# Substitutions in a nanobody against a PemK/MazF family toxin

The target is a bacterial type II toxin-antitoxin system toxin of the PemK/MazF family.

Target sequence: MIQPGEIYMADFGLAGPHPVIVVSREELNRGRYALVVVCTSARFAVRRKLSNCVAQCENILSLDQSQIDLVVGPIGRLDEESLRQVIKAIGYVIKSNCTPL

Starting nanobody, numbered sequentially like the target: QVQLVESGGGLVQAGDSLTLSCAASGRIFSINNIGWFRQHPGKEREFVASILWSDGERYYADSVKGRFTISRDDVKNMVYLQMNSLKPEDTAVYYCAALVLVFYGHYFALPFYWGQGTQVTVSS

Folding the sequences together gives this model.
């Protein structure tokens, strides 16, 4: 069972495998899908920060758990404080109408 | 910025041991996880091992459990991969990788960084 805060490799087909962080509650993770944040390359993330917006809104998606490498299992985890702050930031972003700024 | 520099790769025989090192510098306080991936010829990079920076929790791919050990030196900001009982299928370019979590006001970024890679070749 995947848990909030765990980091997994996920298969994105032609885009290849990427690390994802599970942010959905355990109750939702019992279903077919999970909400994840996709980790991006440092160069791309820095460019976005410098040019426009620090939000990673496009990195949040509903992922079919069949795409998550459960055989390998978790490759890392956010600590509780970091996960809480990430969840708070997601809540702030999604309370806006369309875009955060 | 986080910079990662690997060392310790080389040519060894099956059954040998080898230690890889990764020196981390820059904004190291933002590192959440750091560890190793490897890339076999013609394949995608695959996870090998990682360590959670805050409490030292360790993660391993099943193919290396019991043979590889990840460790860290917080003072020197070094991460090590001790590779024992090496097999020809361990032949790959090994990359140090770090997942960074950065907060900016109400937002966050989750970039990850790669080192340049170090070749490990295990002959029979």
């Amino acid at each position: 069972m995947i848990q909030p805060g765990e980091i997994y490799m996920a298969d994105f087909g032609l885009a290849g495998p990427h690390p994802v962080i599970v942010v959905s509650r355990e109750e939702l993770n019992r279903g077919r899908y999970a909400l994840v944040v996709v980790c991006t390359s440092a160069r791309f993330a820095v460019r976005r920060k410098l040019s426009n917006c620090v939000a990673q809104c496009e990195n949040i998606l509903s992922l079919d758990q069949s795409q998550i490498d459960l055989v390998v299992g978790p490759i890392g985890r956010l600590d509780e404080e970091s996960l809480r702050q990430v969840i708070k930031a997601i809540g702030y972003v999604i309370k806006s109408n369309c875009t955060p700024l | 910025q986080v910079q990662l520099v690997e060392s310790g790769g080389g040519l060894v025989q099956a059954g040998d041991s080898l230690t890889l090192s990764c020196a981390a510098s820059g904004r190291i306080f933002s590192i959440n996880n750091i560890g190793w991936f490897r890339q076999h010829p013609g394949k995608e990079r695959e996870f090998v091992a990682s360590i959670l920076w805050s409490d030292g929790e360790r993660y391993y791919a099943d193919s290396v459990k019991g043979r590889f050990t990840i460790s860290r030196d917080d003072v020197k900001n070094m991460v090590y991969l001790q590779m024992n009982s090496l097999k020809p299928e361990d032949t790959a370019v090994y990359y140090c990788a770090a997942l960074v979590l950065v907060f900016y006001g109400h937002y966050f970024a989750l970039p990850f960084y790669w080192g340049q890679g170090t070749q490990v070749t295990v002959s029979s």

Every structure and binding outcome here is a computed prediction, and none has been measured.

## Design 1: F108W/F112Y

In the binder's CDR3, F108 nestles among target V37, V86, A89 and I90. Binder F112 touches target P19 and C39 and makes backbone hydrogen bonds with T40 and A42. Is F108W/F112Y worth pursuing for binding?

Result: No, it is predicted to bind far worse, and the starting design remains the parent. No reliable pose emerges. Both rings grow, so either may overcrowd its site.

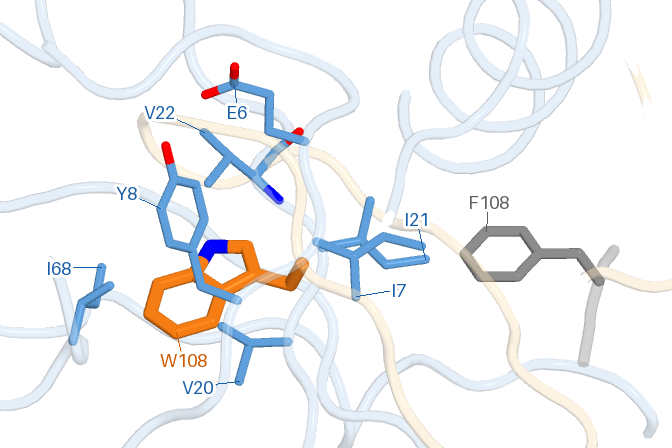
F108W laid onto the parent's pose near target I7, I21 and V22, with the old side chain gray, the new one orange and target residues blue. The close-ups each come from a single predicted structure, whose polar contacts are dashed; the text counts only contacts that most of the models share.

## Design 2: R27L/Y113H

Binder R27, in CDR1, has no lasting target contact, while Y113, in CDR3, rests on target A42. Does R27L/Y113H raise, lower or preserve binding?

Result: It lowers predicted binding sharply, and the parent stays. The binder cannot be placed with confidence. Histidine may cover A42 less well, or R27 may matter indirectly; the contacts do not settle it.

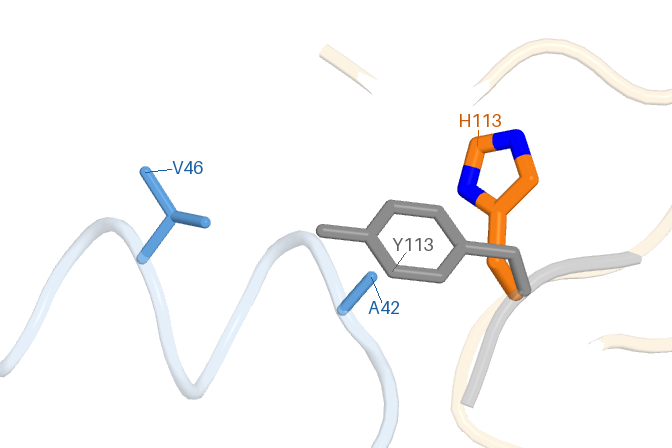
Y113H laid onto the parent's pose, with target A42 and V46.

## Design 3: N33D/F112Y

Binder N33, in CDR1, hydrogen-bonds to the backbone of target I75, and F112 lies against target P19 and C39. Does N33D/F112Y improve binding?

Result: No, it makes predicted binding much worse, so neither substitution is kept. The pose is again uncertain. Aspartate lacks asparagine's hydrogen-bond donor, but F112Y, shared with design 1, is also a suspect.

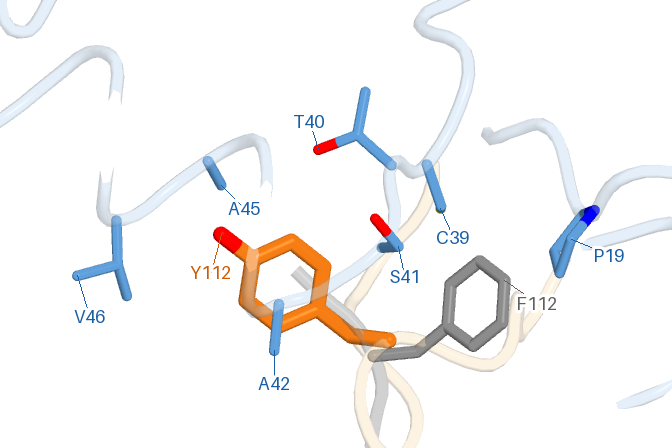
F112Y laid onto the parent's pose, with target P19, C39, T40 and A42.

## Design 4: S50R/A109S

Binder S50, in CDR2, hydrogen-bonds to the backbone of target I75. A109, in CDR3, only grazes target Q56. Which label fits S50R/A109S: beneficial, detrimental or neutral?

Result: Strongly detrimental in the prediction, and the parent stands. No dependable complex is found. A long, charged arginine plausibly cannot fit where serine approaches the target's backbone.

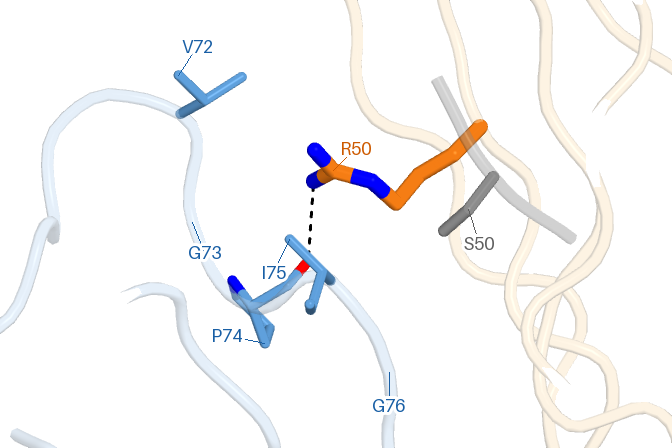
S50R with target V72, P74, I75 and G76.

## Design 5: S50T/L101H

Binder S50 bonds to target I75, while L101, in CDR3, leans on S82 and V86 of a target helix. Will S50T/L101H let the binder engage the target more strongly?

Result: No, engagement is predicted to be far weaker, and the pair is dropped. The modelled pose is unreliable. Threonine retains a hydroxyl, so polar histidine beside nonpolar V86 seems the likelier problem.

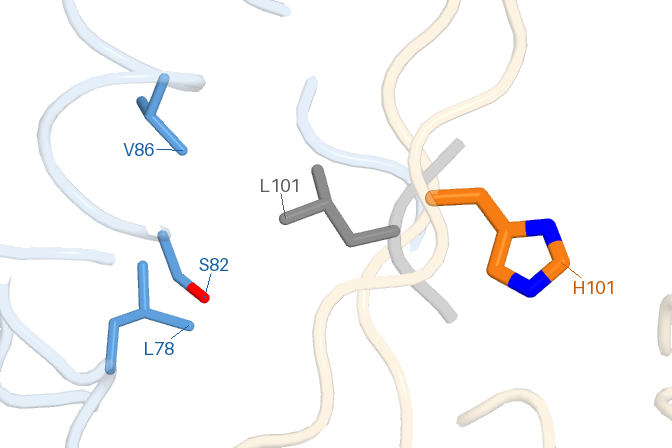
L101H with target L78, S82 and V86.

## Design 6: Y107F/L110Q

In CDR3, binder Y107 lies against target Y92 and V93, and L110 against target I21, V37 and C39. Is complex formation favored or disfavored by Y107F/L110Q?

Result: Heavily disfavored, by prediction, leaving the parent in place. No trustworthy arrangement appears. Burying glutamine's amide on a hydrophobic patch is probably costly, though the lost tyrosine hydroxyl could also matter.

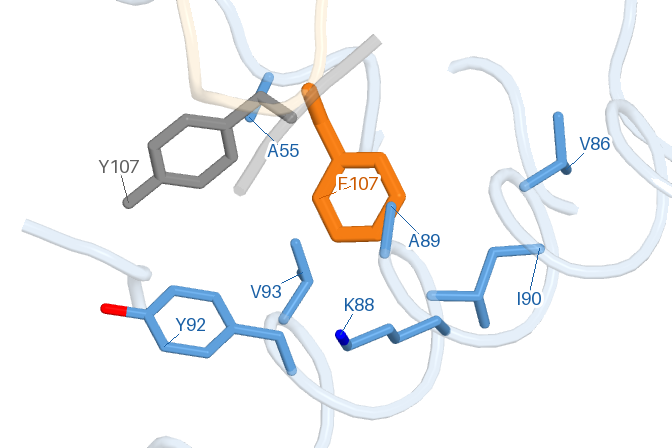
Y107F laid onto the parent's pose, with target A89, Y92 and V93.

## Design 7: A109S/P111D

Binder A109 skims target Q56, and P111, also in CDR3, sits against target A42. Is A109S/P111D worth pursuing for binding?

Result: Yes, it is predicted to bind better and becomes the parent. S109 meets Q56 more fully, while D111 lightly brushes target T40 and A45. Elsewhere, binder S54 gains a hydrogen bond to target D79, binder F47 and L101 reach target V72 and L78 respectively, and binder N32 loses its bond to target R77.

Replacing rigid proline may let the loop settle, though neither substitution can be credited alone. Since A109S is tolerated here, S50R looks the likelier culprit in design 4.

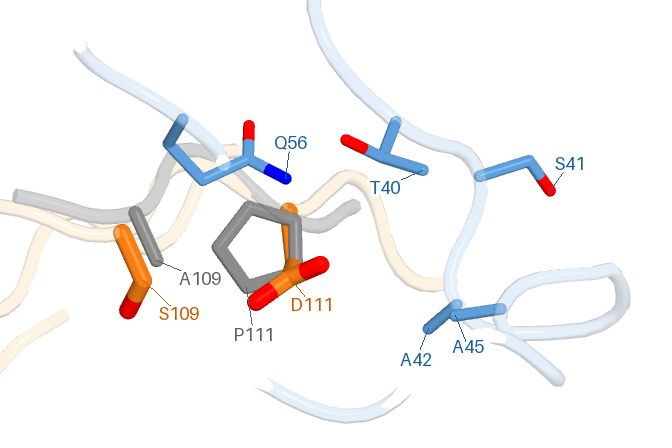
P111D and A109S with target T40, A42, A45 and Q56.

## Design 8: N33L/L52V

In this parent, binder N33 hydrogen-bonds to the backbone of target R77, and L52, in CDR2, presses against the same residue. Does N33L/L52V raise, lower or preserve binding?

Result: It raises predicted binding, and both substitutions carry forward. L33 contacts target I7, I75 and G76, while the shorter V52 hardly reaches R77. Nonpolar packing on these strands may be worth more than the lost hydrogen bond, although the two changes are not separated.

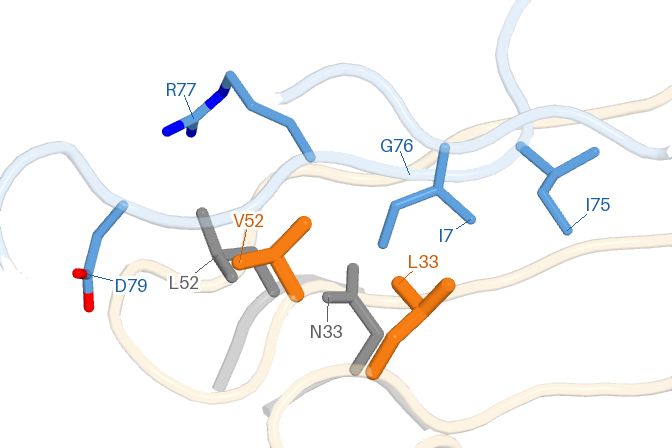
N33L and L52V with target I7, I75, G76 and R77.

## Design 9: S50T/D111L

Binder S50 still bonds to the backbone of target I75, and D111 now hydrogen-bonds to target T40. Does S50T/D111L improve binding?

Result: No, it is predicted to be roughly neutral, and the parent stays. T50 preserves its bond, L111 trades a hydrogen bond for packing against T40, and binder F103 loses target S82. Position 111 apparently does not need a charge, and the tolerance of T50 adds suspicion to L101H in design 5.

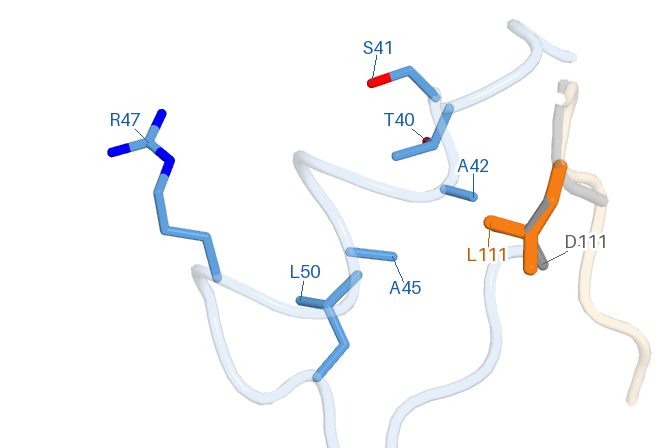
D111L with target T40, S41 and A42.

## Design 10: L110V

Binder L110 touches target I21, V37 and C39, and its backbone hydrogen-bonds with T40. Is L110V best labelled beneficial, detrimental or neutral?

Result: Beneficial in the prediction, making this the new parent. V110 keeps C39 and the backbone pairing with T40 but gives up I21 and V37. Binder L99 now reaches target I21, Y107 reaches target N52, and S54 sits closer against target D79. A compact, nonpolar side chain may let its neighbors seat better, and valine suits an extended backbone.

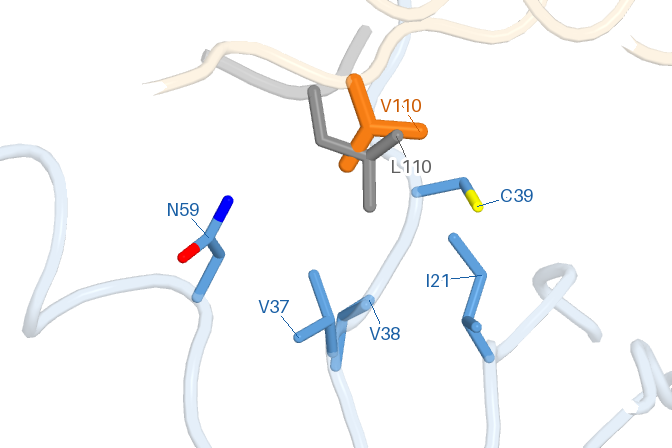
L110V with target I21, V37 and C39.

## Design 11: F108N

Binder F108 contacts target V37, Q56, V86, A89 and I90, and its backbone hydrogen-bonds to Q56. Will F108N let the binder engage the target more strongly?

Result: No, predicted engagement is far weaker, and F108 stays. N108 retains only A89, and neighboring binder Y107 loses target Y92 and V93. A small, polar side chain probably leaves this hydrophobic pocket unfilled and loosens the loop.

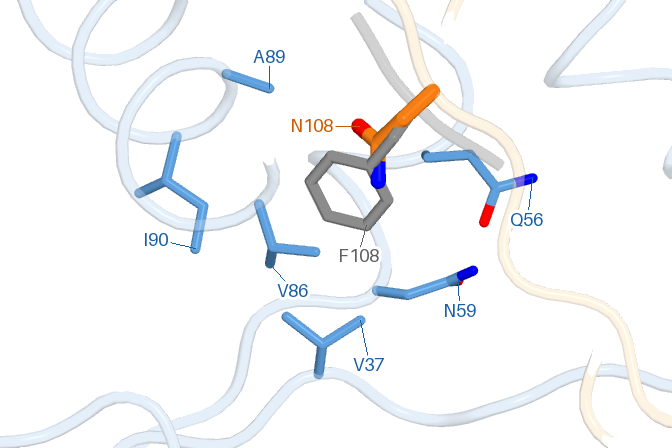
F108N with target V37, Q56, V86, A89 and I90.

## Design 12: Y59L

Binder Y59, in CDR2, lies across target P74, I75 and G76. Is complex formation favored or disfavored by Y59L?

Result: Disfavored in the model, so the parent is kept. L59 holds I75 and G76 but misses P74. Binder S54 also loses its hydrogen bond to target D79, and Y107 leaves target N52 and C53. A flat aromatic ring probably covers this proline and glycine surface better than a branched chain.

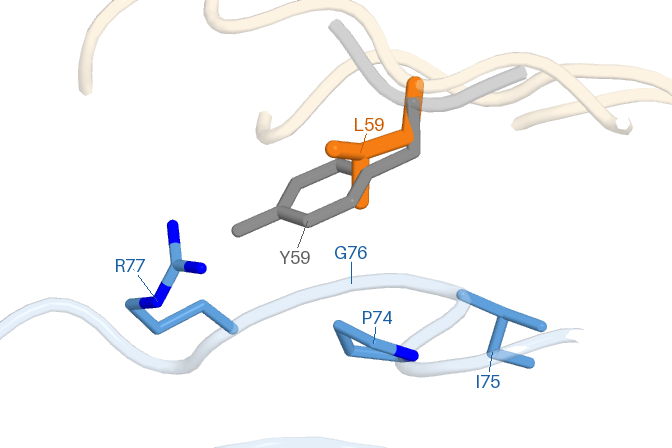
Y59L with target P74, I75, G76 and R77.

## Design 13: Y59T/V110M

Binder Y59 covers target P74 through G76, while V110 touches target C39 and pairs with the T40 backbone. Is Y59T/V110M worth pursuing for binding?

Result: No, it is predicted to bind worse and is set aside. T59 touches only I75. M110 extends to target I21 and V37 but loses the pairing with T40. Either change could be responsible, as the trends fit both a need for the ring at 59 and a preference for compactness at 110.

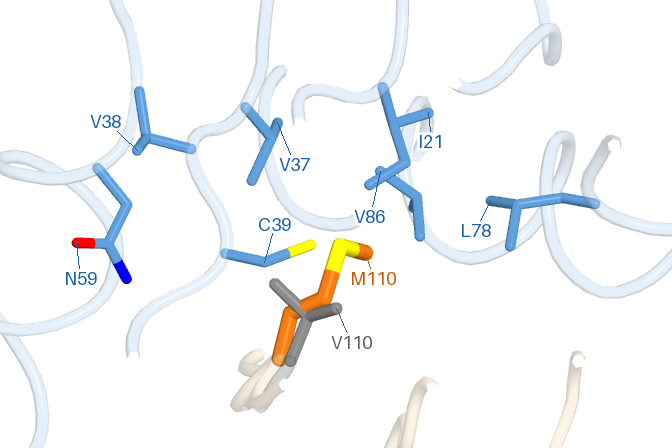
V110M with target I21, V37 and C39.

## Design 14: F108L/F112L

Binder F108 fills the pocket between target V37 and the helix bearing V86, A89 and I90. Binder F112 touches target P19 and pairs with the T40 backbone. Does F108L/F112L raise, lower or preserve binding?

Result: It lowers predicted binding, and the parent remains. L108 keeps only V86 and A89, whereas L112 holds its contacts and adds target C39 and a backbone bond with A42. An underfilled pocket at 108 is therefore the likelier cause.

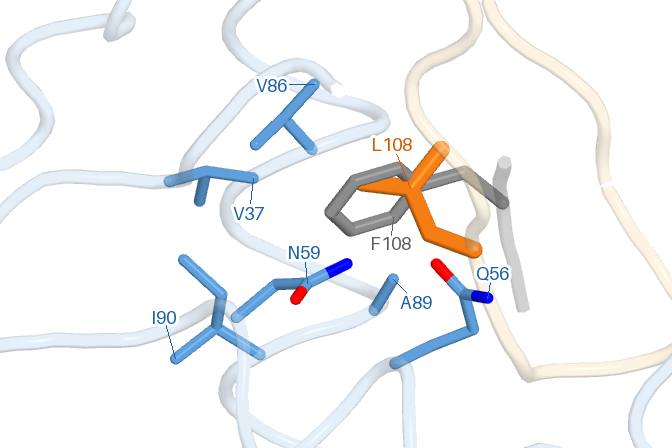
F108L with target V37, Q56, V86, A89 and I90.

## Design 15: S54A

Binder S54, in CDR2, touches target D79 and hydrogen-bonds to it. Does S54A improve binding?

Result: No, predicted binding is about the same, and S54 is retained. A54 still touches D79, and binder N32 now supplies a hydrogen bond to it, which may compensate for the missing hydroxyl.

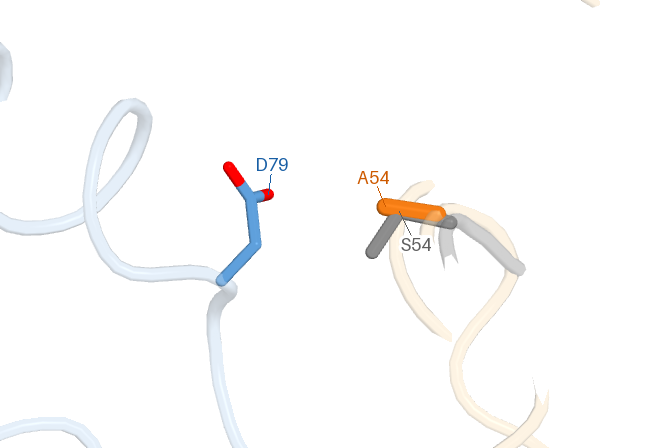
S54A with target D79.

## Design 16: V52I/Y59D

Binder V52 makes slight contact with target R77, and Y59 spans target P74 through G76. Which label suits V52I/Y59D: beneficial, detrimental or neutral?

Result: Detrimental by prediction, so the parent stands. I52 rests against R77 and D59 forms a salt bridge with it, but binder D55 loses its own bridge to R77. The new ion pair probably just replaces an old one, at the cost of the tyrosine's packing.

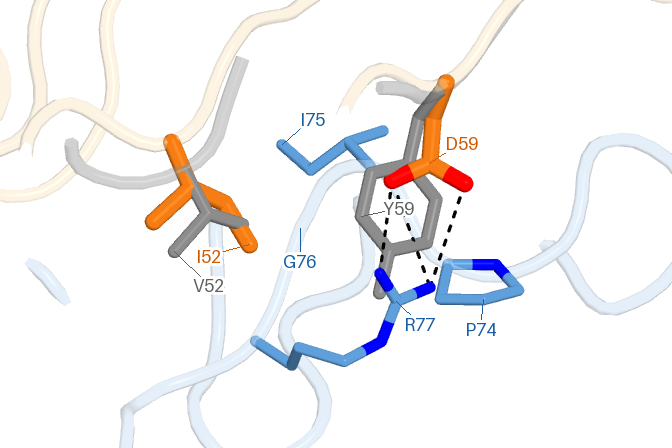
Y59D and V52I with target P74, I75, G76 and R77.

## The resulting nanobody

Design 10 is the best overall, carrying N33L/L52V/A109S/L110V/P111D. It is predicted to bind far better than the starting design, with a confidently modelled interface.

Final sequence: QVQLVESGGGLVQAGDSLTLSCAASGRIFSINLIGWFRQHPGKEREFVASIVWSDGERYYADSVKGRFTISRDDVKNMVYLQMNSLKPEDTAVYYCAALVLVFYGHYFSVDFYWGQGTQVTVSS

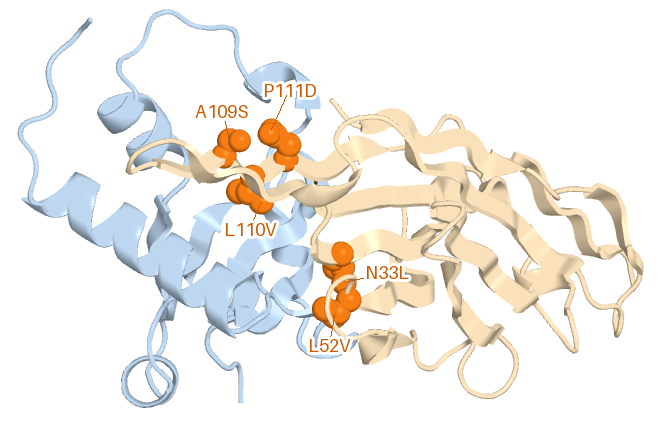
The final complex, with the target pale blue, the binder pale orange and the side chains that differ from the start as orange spheres.

## What this target wants from a binder

The predictions favor a largely hydrophobic CDR3. Binder F108 fills the pocket at target V37, V86, A89 and I90, flanked by L101, F103 and Y107 along the helix. Compact, nonpolar V110 and F112 pair with the backbone of target T40, while position 111 accepts aspartate or leucine.

Along target P74 to D79, the predictions favor tyrosine at binder 59, a small hydroxyl side chain at 50, and leucine at 33, tested only with V52. Binder D55 and E57 form salt bridges with target R77, and the hydroxyl at 54 appears dispensable.

The clearest things to avoid are shrinking F108 and removing the ring at 59. Tryptophan at 108, tyrosine at 112, arginine at 50, and polar residues at 101 or 110 also look risky, although each appears only alongside another substitution.